# Substitutions in a minibinder against a four helix bundle protein

The target is a four helix bundle protein from a Bacteroidota bacterium.

Target sequence: MASIRNFKKEVNQLTNEVISDCFIYLDLHPGENRNEVGKIISDTVKIRNEIIEKLNHPKDKENSKLLKKHYKKLAEKLYKEVHLSFERLSEISGRKK

Starting binder sequence: ESILEEALKAYLSWLYDQLPEYGTMLLENGAEMSEEEREEIVEDILDTFDFIEDVKKRIRALQ

Structure prediction before any mutation:
């Protein structure tokens, strides 16, 4: 229970950090790349909602080994998708340093 | 309606839905939590209100 609650908090926190960086970009570059940055925001909301829904409705709740594997896969998906989202924003900004 | 406006409205919907989730945590699990854990949830609630207001302003600026 506490472990799942902490993971949900991490999902929300990491996806909010992507969106926060998108807002910083939009503030620094008014009117630039709005649709592309908006797509990153939209995709990040979808990723968050999908992961949270799967955490709320696990399919193999009676088998603890399968449930643990399921949570591990969701964590891997979270970190991968957040990383890719930061890379997409970095490519838009053109700041490869 | 632009892609950015639609994305902001979707994010706003998530933020609004998050508030009752925090309330449910406190009502169902609050007695089991440490004081520090409860304080973190309260801080998250306050942050969520700040995010909501910022997103509403950003949506209005696009309209």
């Amino acid at each position: 229970m506490a472990s799942i609650r902490n993971f949900k908090k991490e999902v929300n926190q990491l996806t909010n950090e992507v969106i926060s960086d998108c807002f910083i970009y939009l503030d620094l570059h008014p009117g630039e790349n709005r649709n592309e940055v908006g797509k990153i925001i939209s995709d990040t909301v979808k990723i968050r909602n999908e992961i949270i829904e799967k955490l709320n409705h696990p399919k193999d709740k009676e088998n603890s080994k399968l449930l643990k594997k399921h949570y591990k896969k969701l964590a891997e998906k979270l970190y991968k998708e957040v990383h890719l989202s930061f890379e997409r924003l970095s490519e838009i900004s053109g700041r490869k340093k | 309606e632009s892609i950015l406006e639609e994305a902001l409205k979707a994010y706003l919907s998530w933020l609004y839905d998050q508030l009752p989730e925090y309330g449910t945590m406190l009502l169902e699990n609050g007695a089991e939590m440490s004081e520090e854990e409860r304080e973190e949830i309260v801080e998250d609630i306050l942050d969520t209100f700040d995010f909501i207001e910022d997103v509403k302003k950003r949506i209005r600026a696009l309209q």

All structures here are modeled, so read every effect on binding as a prediction, not a measurement.

## Trial 1: L4→F + Q18→F + R58→Y

What do three aromatic rings, spread over both binder helices, do to the starting design?

Prediction: Predicted affinity is much lower. In the parent sequence, L4 rests against target L26, R34 and G38, Q18 hydrogen-bonds to target N12 and R48, and R58 meets target F23 and forms a salt bridge with D27. The variant cannot be placed reliably, so contacts cannot explain the loss.

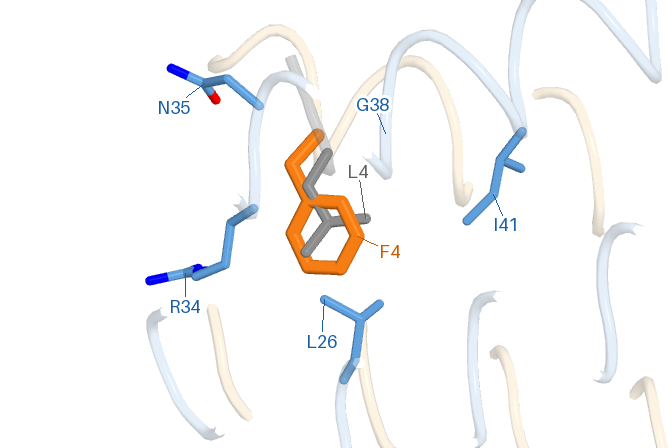
L4→F, with the old side chain gray, the new one orange, and target L26, R34, N35, G38 and I41 blue. In every panel, a dashed line is a polar contact in that particular model; a bond that most other predictions lack is treated as absent in the text.

## Trial 2: I3→L + L4→F + Q18→M

How does helix 1 take three nonpolar replacements?

Prediction: This design is far inferior by the score. Binder I3 lies against target N35 and G38, whereas L3 only grazes N35. F4 keeps leucine's partners. M18 touches target N12 but loses glutamine's hydrogen bonds, and a new salt bridge from binder E21 to target R48 does not make up the difference.

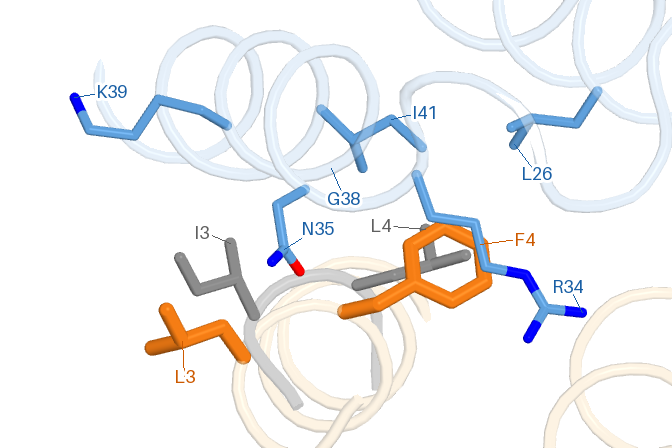
L4→F and I3→L beside target L26, R34, N35 and G38.

## Trial 3: Y11→S + Q18→Y + L62→D

What if helix 1 loses one tyrosine and gains another, while helix 2 gains an acid?

Prediction: The variant is predicted to bind much more weakly. Binder Y11 hydrogen-bonds to target N16 and covers I19, F23 and V45, a span serine cannot match. The binder adopts another pose, with none of the new residues engaged.

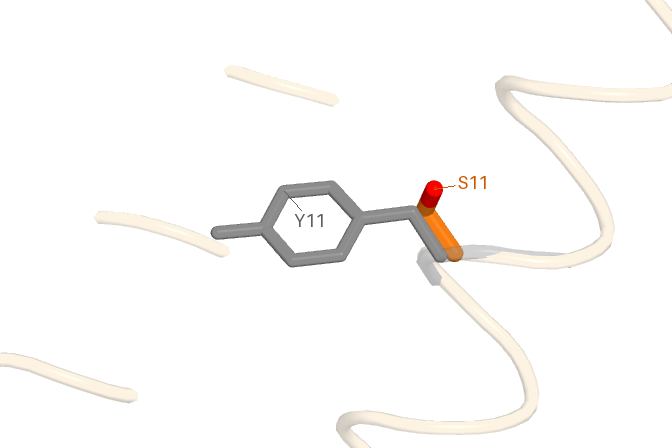
Y11→S, with the old binder overlaid on the new pose.

## Trial 4: W14→L + E37→Q + R58→Q

What follows from shrinking the helix 1 tryptophan and neutralizing two charges on helix 2?

Prediction: Predicted affinity is about the same, and the parent sequence stays. Binder W14 spans target N12, T15, N16, I19, V45 and R48; L14 keeps V45 and R48. Q37 gives up a salt bridge to target R5, while Q58 still meets target F23 and hydrogen-bonds to D27. New contacts from binder F51, D54 and L62 may compensate.

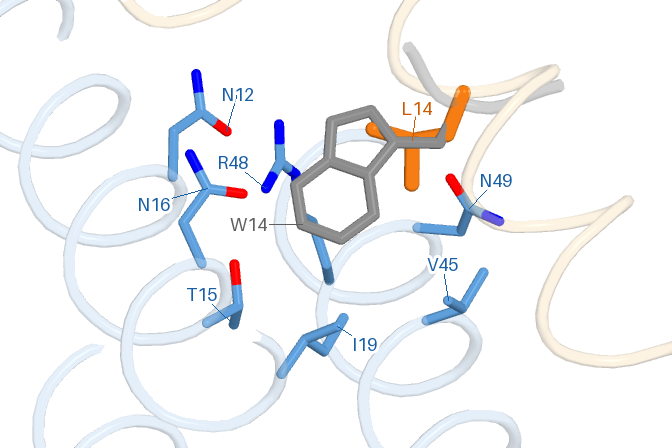
W14→L among target N12, T15, N16, I19, V45 and R48.

## Trial 5: A10→G + D44→L + L62→A

Suppose helix 1 gains a glycine, while helix 2 loses an acid and some bulk?

Prediction: These substitutions are predicted to destabilize the complex. Binder L44 touches target K9 but cannot form aspartate's salt bridge, and positions 10 and 62 remain peripheral. The lost charge pair may matter, as may glycine's tendency to loosen helices.

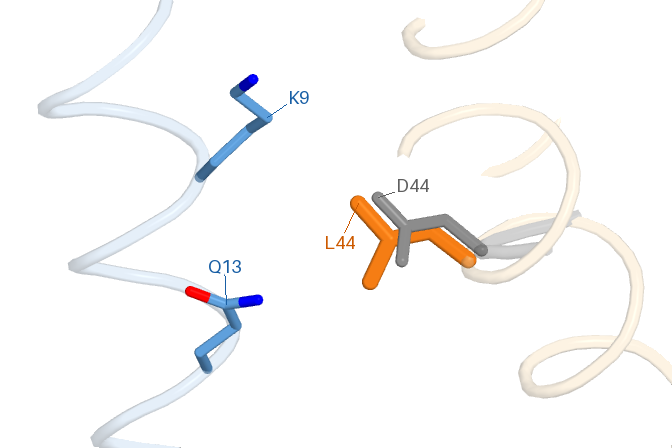
D44→L near target K9 and Q13.

## Trial 6: I3→T + A10→F + M33→Q

How does a ring in helix 1 combine with polar residues near the N-terminus and in the loop?

Prediction: Binding is predicted to be much weaker. Binder F10 newly reaches target S42, V45 and K46, but T3 loses target G38, and Q33 only brushes target R5, where methionine rests. Binder Q18 also loses its bond to target N12. New contacts in one place can accompany losses elsewhere.

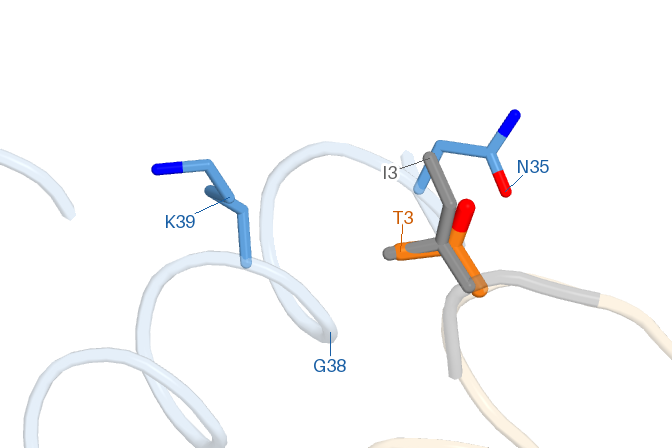
I3→T beside target N35, G38 and K39.

## Trial 7: L8→T + A10→L + D44→P

What happens when leucine moves from position 8 to 10 and proline enters helix 2?

Prediction: The result is far inferior by the score. Binder T8 keeps target F23 and L10 gains target S42, V45 and K46, but P44 abandons target K9, and W14 loses target T15 and I19. Proline lacks a backbone hydrogen-bond donor and may distort the helix.

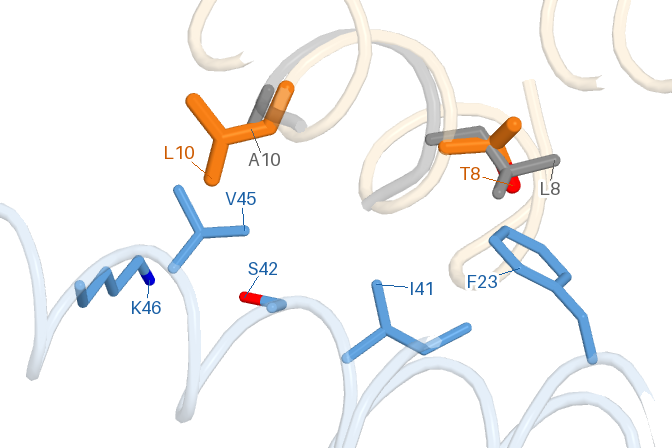
A10→L and L8→T with target F23, I41, S42, V45 and K46.

## Trial 8: I3→L + N29→F + R58→L

How do nonpolar replacements fare at both ends of helix 1 and late in helix 2?

Prediction: Predicted affinity is far lower. Binder L58 cannot reproduce arginine's salt bridge to target D27, but the model finds no dependable arrangement of the complex, so the cause stays open.

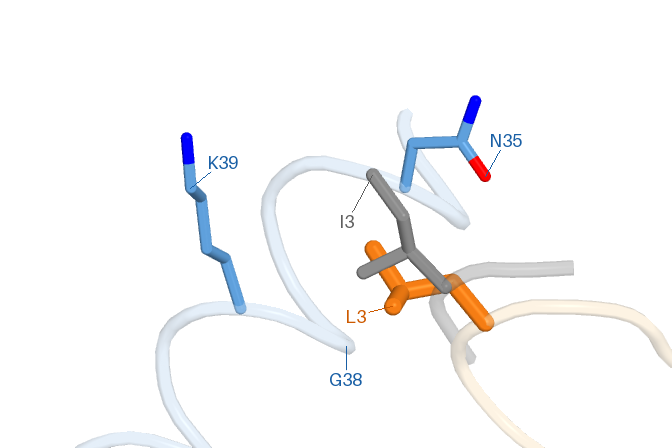
I3→L near target N35, G38 and K39.

## Trial 9: I3→K + E37→I + L62→G

What if helix 1 gains a positive charge, while helix 2 loses an acid and a leucine?

Prediction: The set is predicted to destabilize the complex greatly. Binder K3 leaves target N35 and G38, I37 cannot pair with target R5, and G62 is disengaged. The binder shifts, and its E40 loses a salt bridge to target K9.

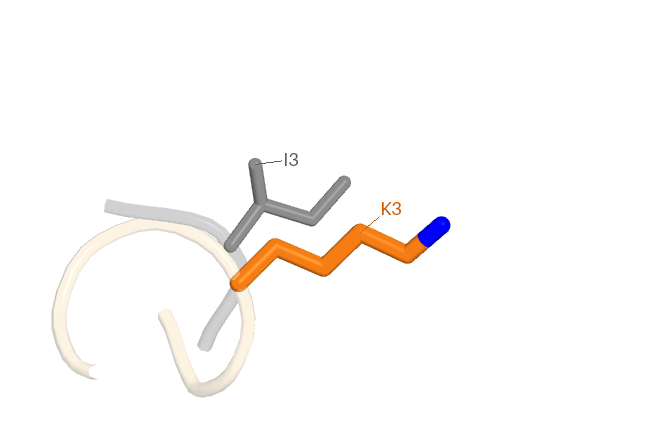
I3→K, with the old binder superimposed on the new pose.

## Trial 10: L8→V + E37→D + E40→T

Does side-chain length matter at these sites on the two helices?

Prediction: This variant is predicted to bind far more weakly. Binder V8 still meets target F23, but D37 no longer holds target R5, perhaps for lack of reach. T40 touches target K9 without a salt bridge, and binder Q18 loses its hydrogen bonds.

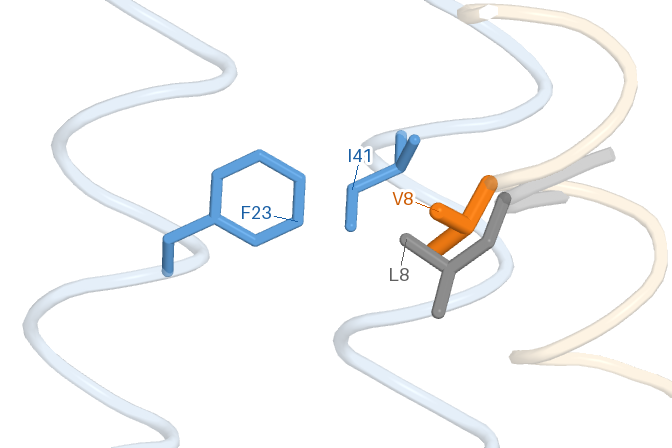
L8→V beside target F23 and I41.

## Trial 11: M33→Q + E40→Q + R58→K

What about replacements of similar size in the loop and helix 2?

Prediction: By the score, the design is far inferior. Binder K58 preserves arginine's contacts with target F23 and D27. However, Q33 leaves target R5, Q40 only skims target K9, and the pose moves, suggesting that the trouble lies near those basic residues.

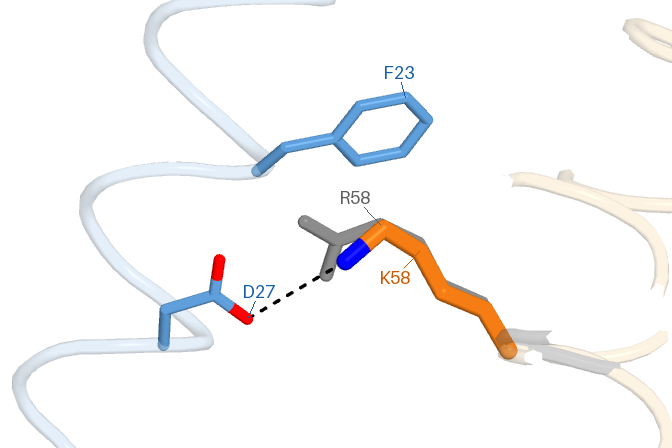
R58→K with target F23 and D27.

## Trial 12: Y11→I + E37→K + D44→L

What comes of replacing a helix 1 tyrosine along with two helix 2 acids?

Prediction: Much weaker binding is predicted. The binder sits differently, with all three positions disengaged. Its I11 lacks the hydroxyl for bonding to target N16, and K37 and L44 cannot form salt bridges with target R5 and K9. Any of these could contribute.

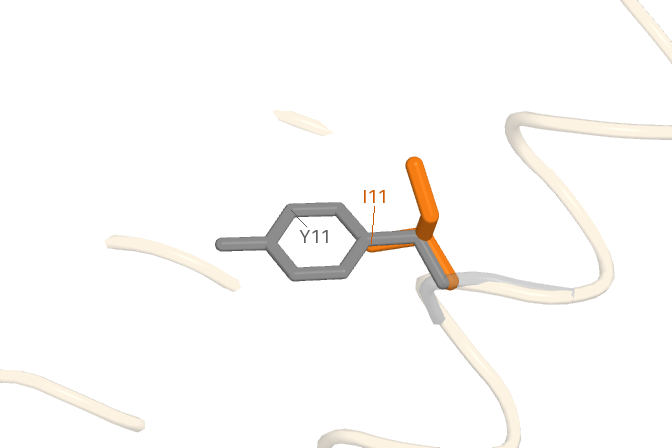
Y11→I, with the old binder placed over the new pose.

## Trial 13: L4→F + M25→S + E37→P

How do a ring and a serine in helix 1 fare alongside a proline early in helix 2?

Prediction: Predicted affinity is much lower. Binder F4 keeps target L26 and R34, but both it and binder I3 lose target G38. Target R5 also loses its contact with binder position 25 and its salt bridge with position 37, so both ends of the interface thin out.

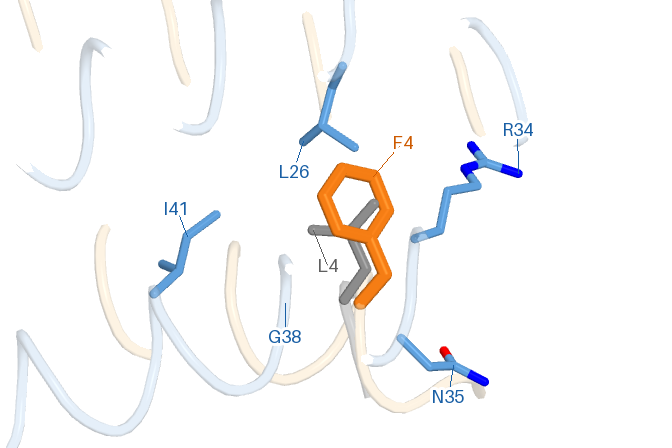
L4→F among target L26, R34, N35, G38 and I41.

## Trial 14: A7→S + M25→R + R58→M

What if position 7 gains a hydroxyl, while methionine and arginine trade helices?

Prediction: The variant is predicted to bind more weakly. Binder A7 fits against target G38, I41 and S42, where a polar group may suit less well, and R25 may repel target R5. The pose changes, and none of the new side chains holds the target.

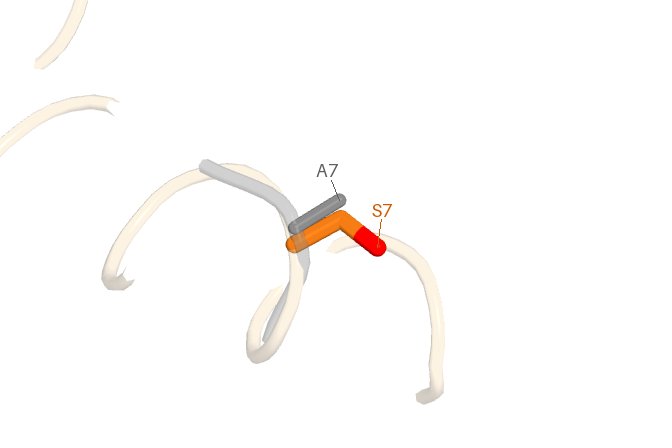
A7→S, with the old binder overlaid on the new pose.

## Trial 15: E40→D + V55→L + L62→K

How does helix 2 take a shorter acid, a larger nonpolar residue and a lysine?

Prediction: Together they are predicted to destabilize the complex strongly. Binder D40 keeps its charge yet loses the salt bridge to target K9. L55, though larger than valine, makes less contact with target F23, and K62 loses a faint touch on target R34.

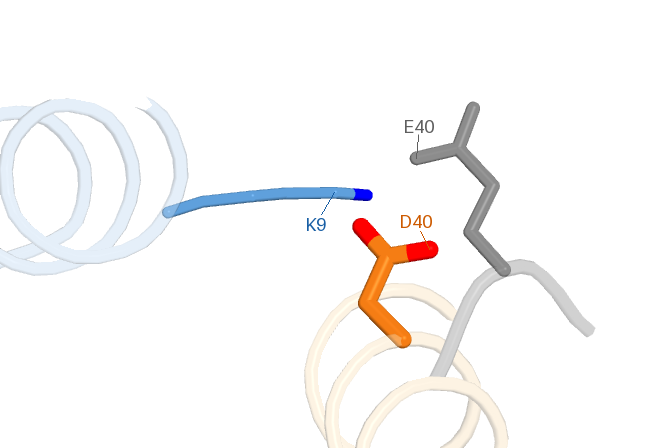
E40→D beside target K9.

## Trial 16: Q18→S + E21→M + F51→R

What do serine and methionine in helix 1 do together with arginine in helix 2?

Prediction: This design is predicted to bind more tightly and becomes the parent sequence. Binder S18 keeps the hydrogen bonds to target N12 and R48. M21 lies against target K8, where glutamate had no lasting partner, and R51 meets target N16 and hydrogen-bonds to S20, which phenylalanine's ring cannot do. Binder Y22 also bonds to target N12, and M25 gains target K8 and K9. No single substitution can take the credit.

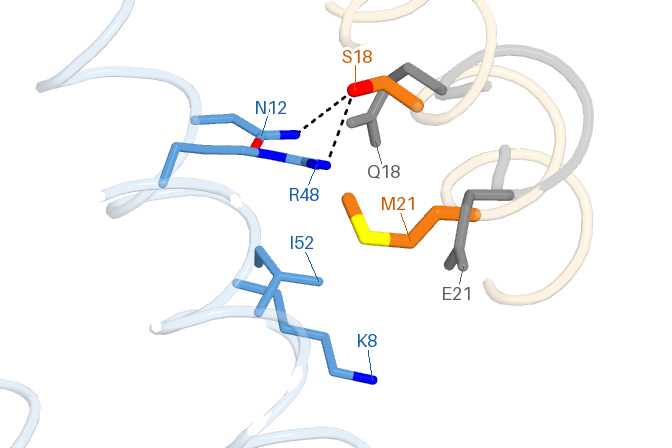
Q18→S and E21→M with target K8, N12, R48 and I52.

## Trial 17: W14→Q + E37→H + V55→L

How does the new parent sequence respond to a polar position 14 and two substitutions in helix 2?

Prediction: It becomes inferior by the score, so these substitutions are dropped. Binder Q14 loses tryptophan's broad footprint, H37 loses glutamate's salt bridges to target R5 and K9, and L55 leaves target F23. Binder S18 also stops bonding to target R48.

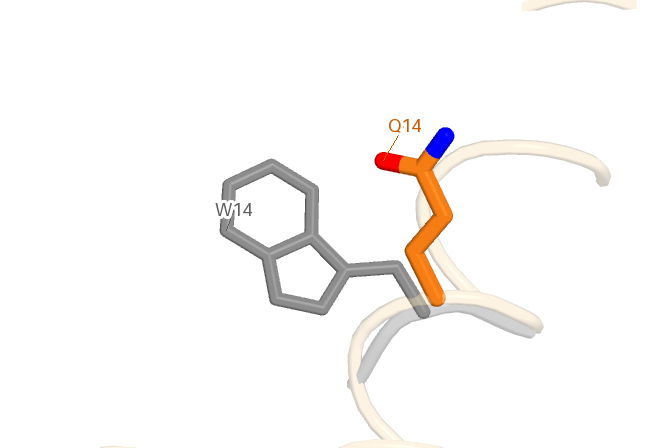
W14→Q, with the old binder superimposed on the new pose.

## Trial 18: W14→M + M25→W + N29→E

What if tryptophan and methionine swap places in helix 1, and its end gains an acid?

Prediction: Predicted affinity is higher, and this becomes the parent sequence. Binder M14 keeps target V45 and R48, as leucine does in trial 4, suggesting that a smaller nonpolar residue suffices. W25 offers a broader surface to target R5, K8 and K9, and E29 turns a glancing contact with R5 into a salt bridge. Binder M21 gains target I52, although E37 loses its bridge to target K9. The gain belongs to the set.

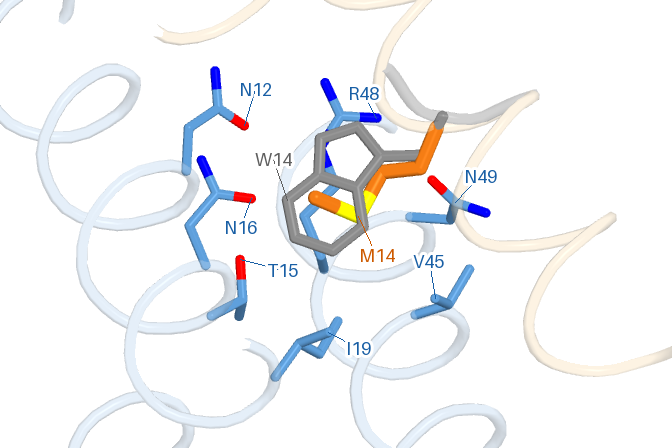
W14→M among target N12, T15, N16, I19, V45 and R48.

## Trial 19: I3→Y + A7→F + M21→S

What happens with two rings early in helix 1 and a serine farther along?

Prediction: The variant is predicted to bind far more weakly and is not kept. The binder takes another pose, with all three positions out of contact. Its F7 may be too large for alanine's place against target G38, I41 and S42, and S21 gives up target K8 and I52.

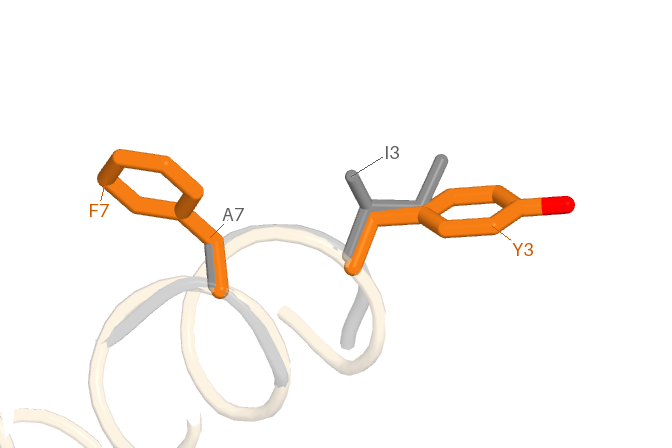
A7→F and I3→Y, with the old binder placed over the new pose.

## The final design and what the target wants

The best design by predicted affinity comes from trial 18 and carries W14→M + Q18→S + E21→M + M25→W + N29→E + F51→R.

Final sequence: ESILEEALKAYLSMLYDSLPMYGTWLLEEGAEMSEEEREEIVEDILDTFDRIEDVKKRIRALQ

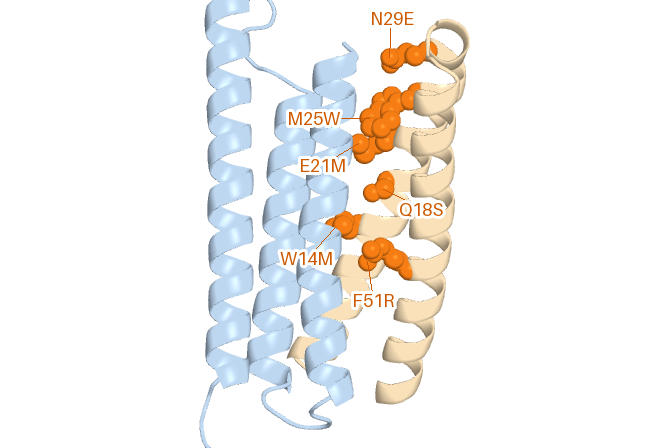
The final complex, with the target pale blue, the binder pale orange, and side chains that differ from the start as orange spheres.

Because substitutions always come in threes, preferences at single positions are inferences. Binder helix 1 carries most of the interface. The predictions favor aliphatic I3 and L4 near target N35 and L26, a small A7 against target G38, and Y11, which combines nonpolar contact with a hydrogen bond to target N16. They favor a nonpolar position 14 against target V45 and R48, and hydrogen-bonding residues at 18 and 22 for target R48 and N12.

Around target R5, K8 and K9, the predictions favor both nonpolar surface, from binder M21, W25 and M33, and acids with enough reach, such as binder E29 and E40. This suits arginine and lysine, whose charged tips sit on long carbon chains. Target F23 is best left covered by binder L8, V55 and R58, with long polar side chains at binder positions 51 and 58 reaching target S20 and D27.

The predictions disfavor combinations that put rings at binder positions 3, 4 or 7, replace Y11, introduce helix prolines, or shorten or neutralize E40.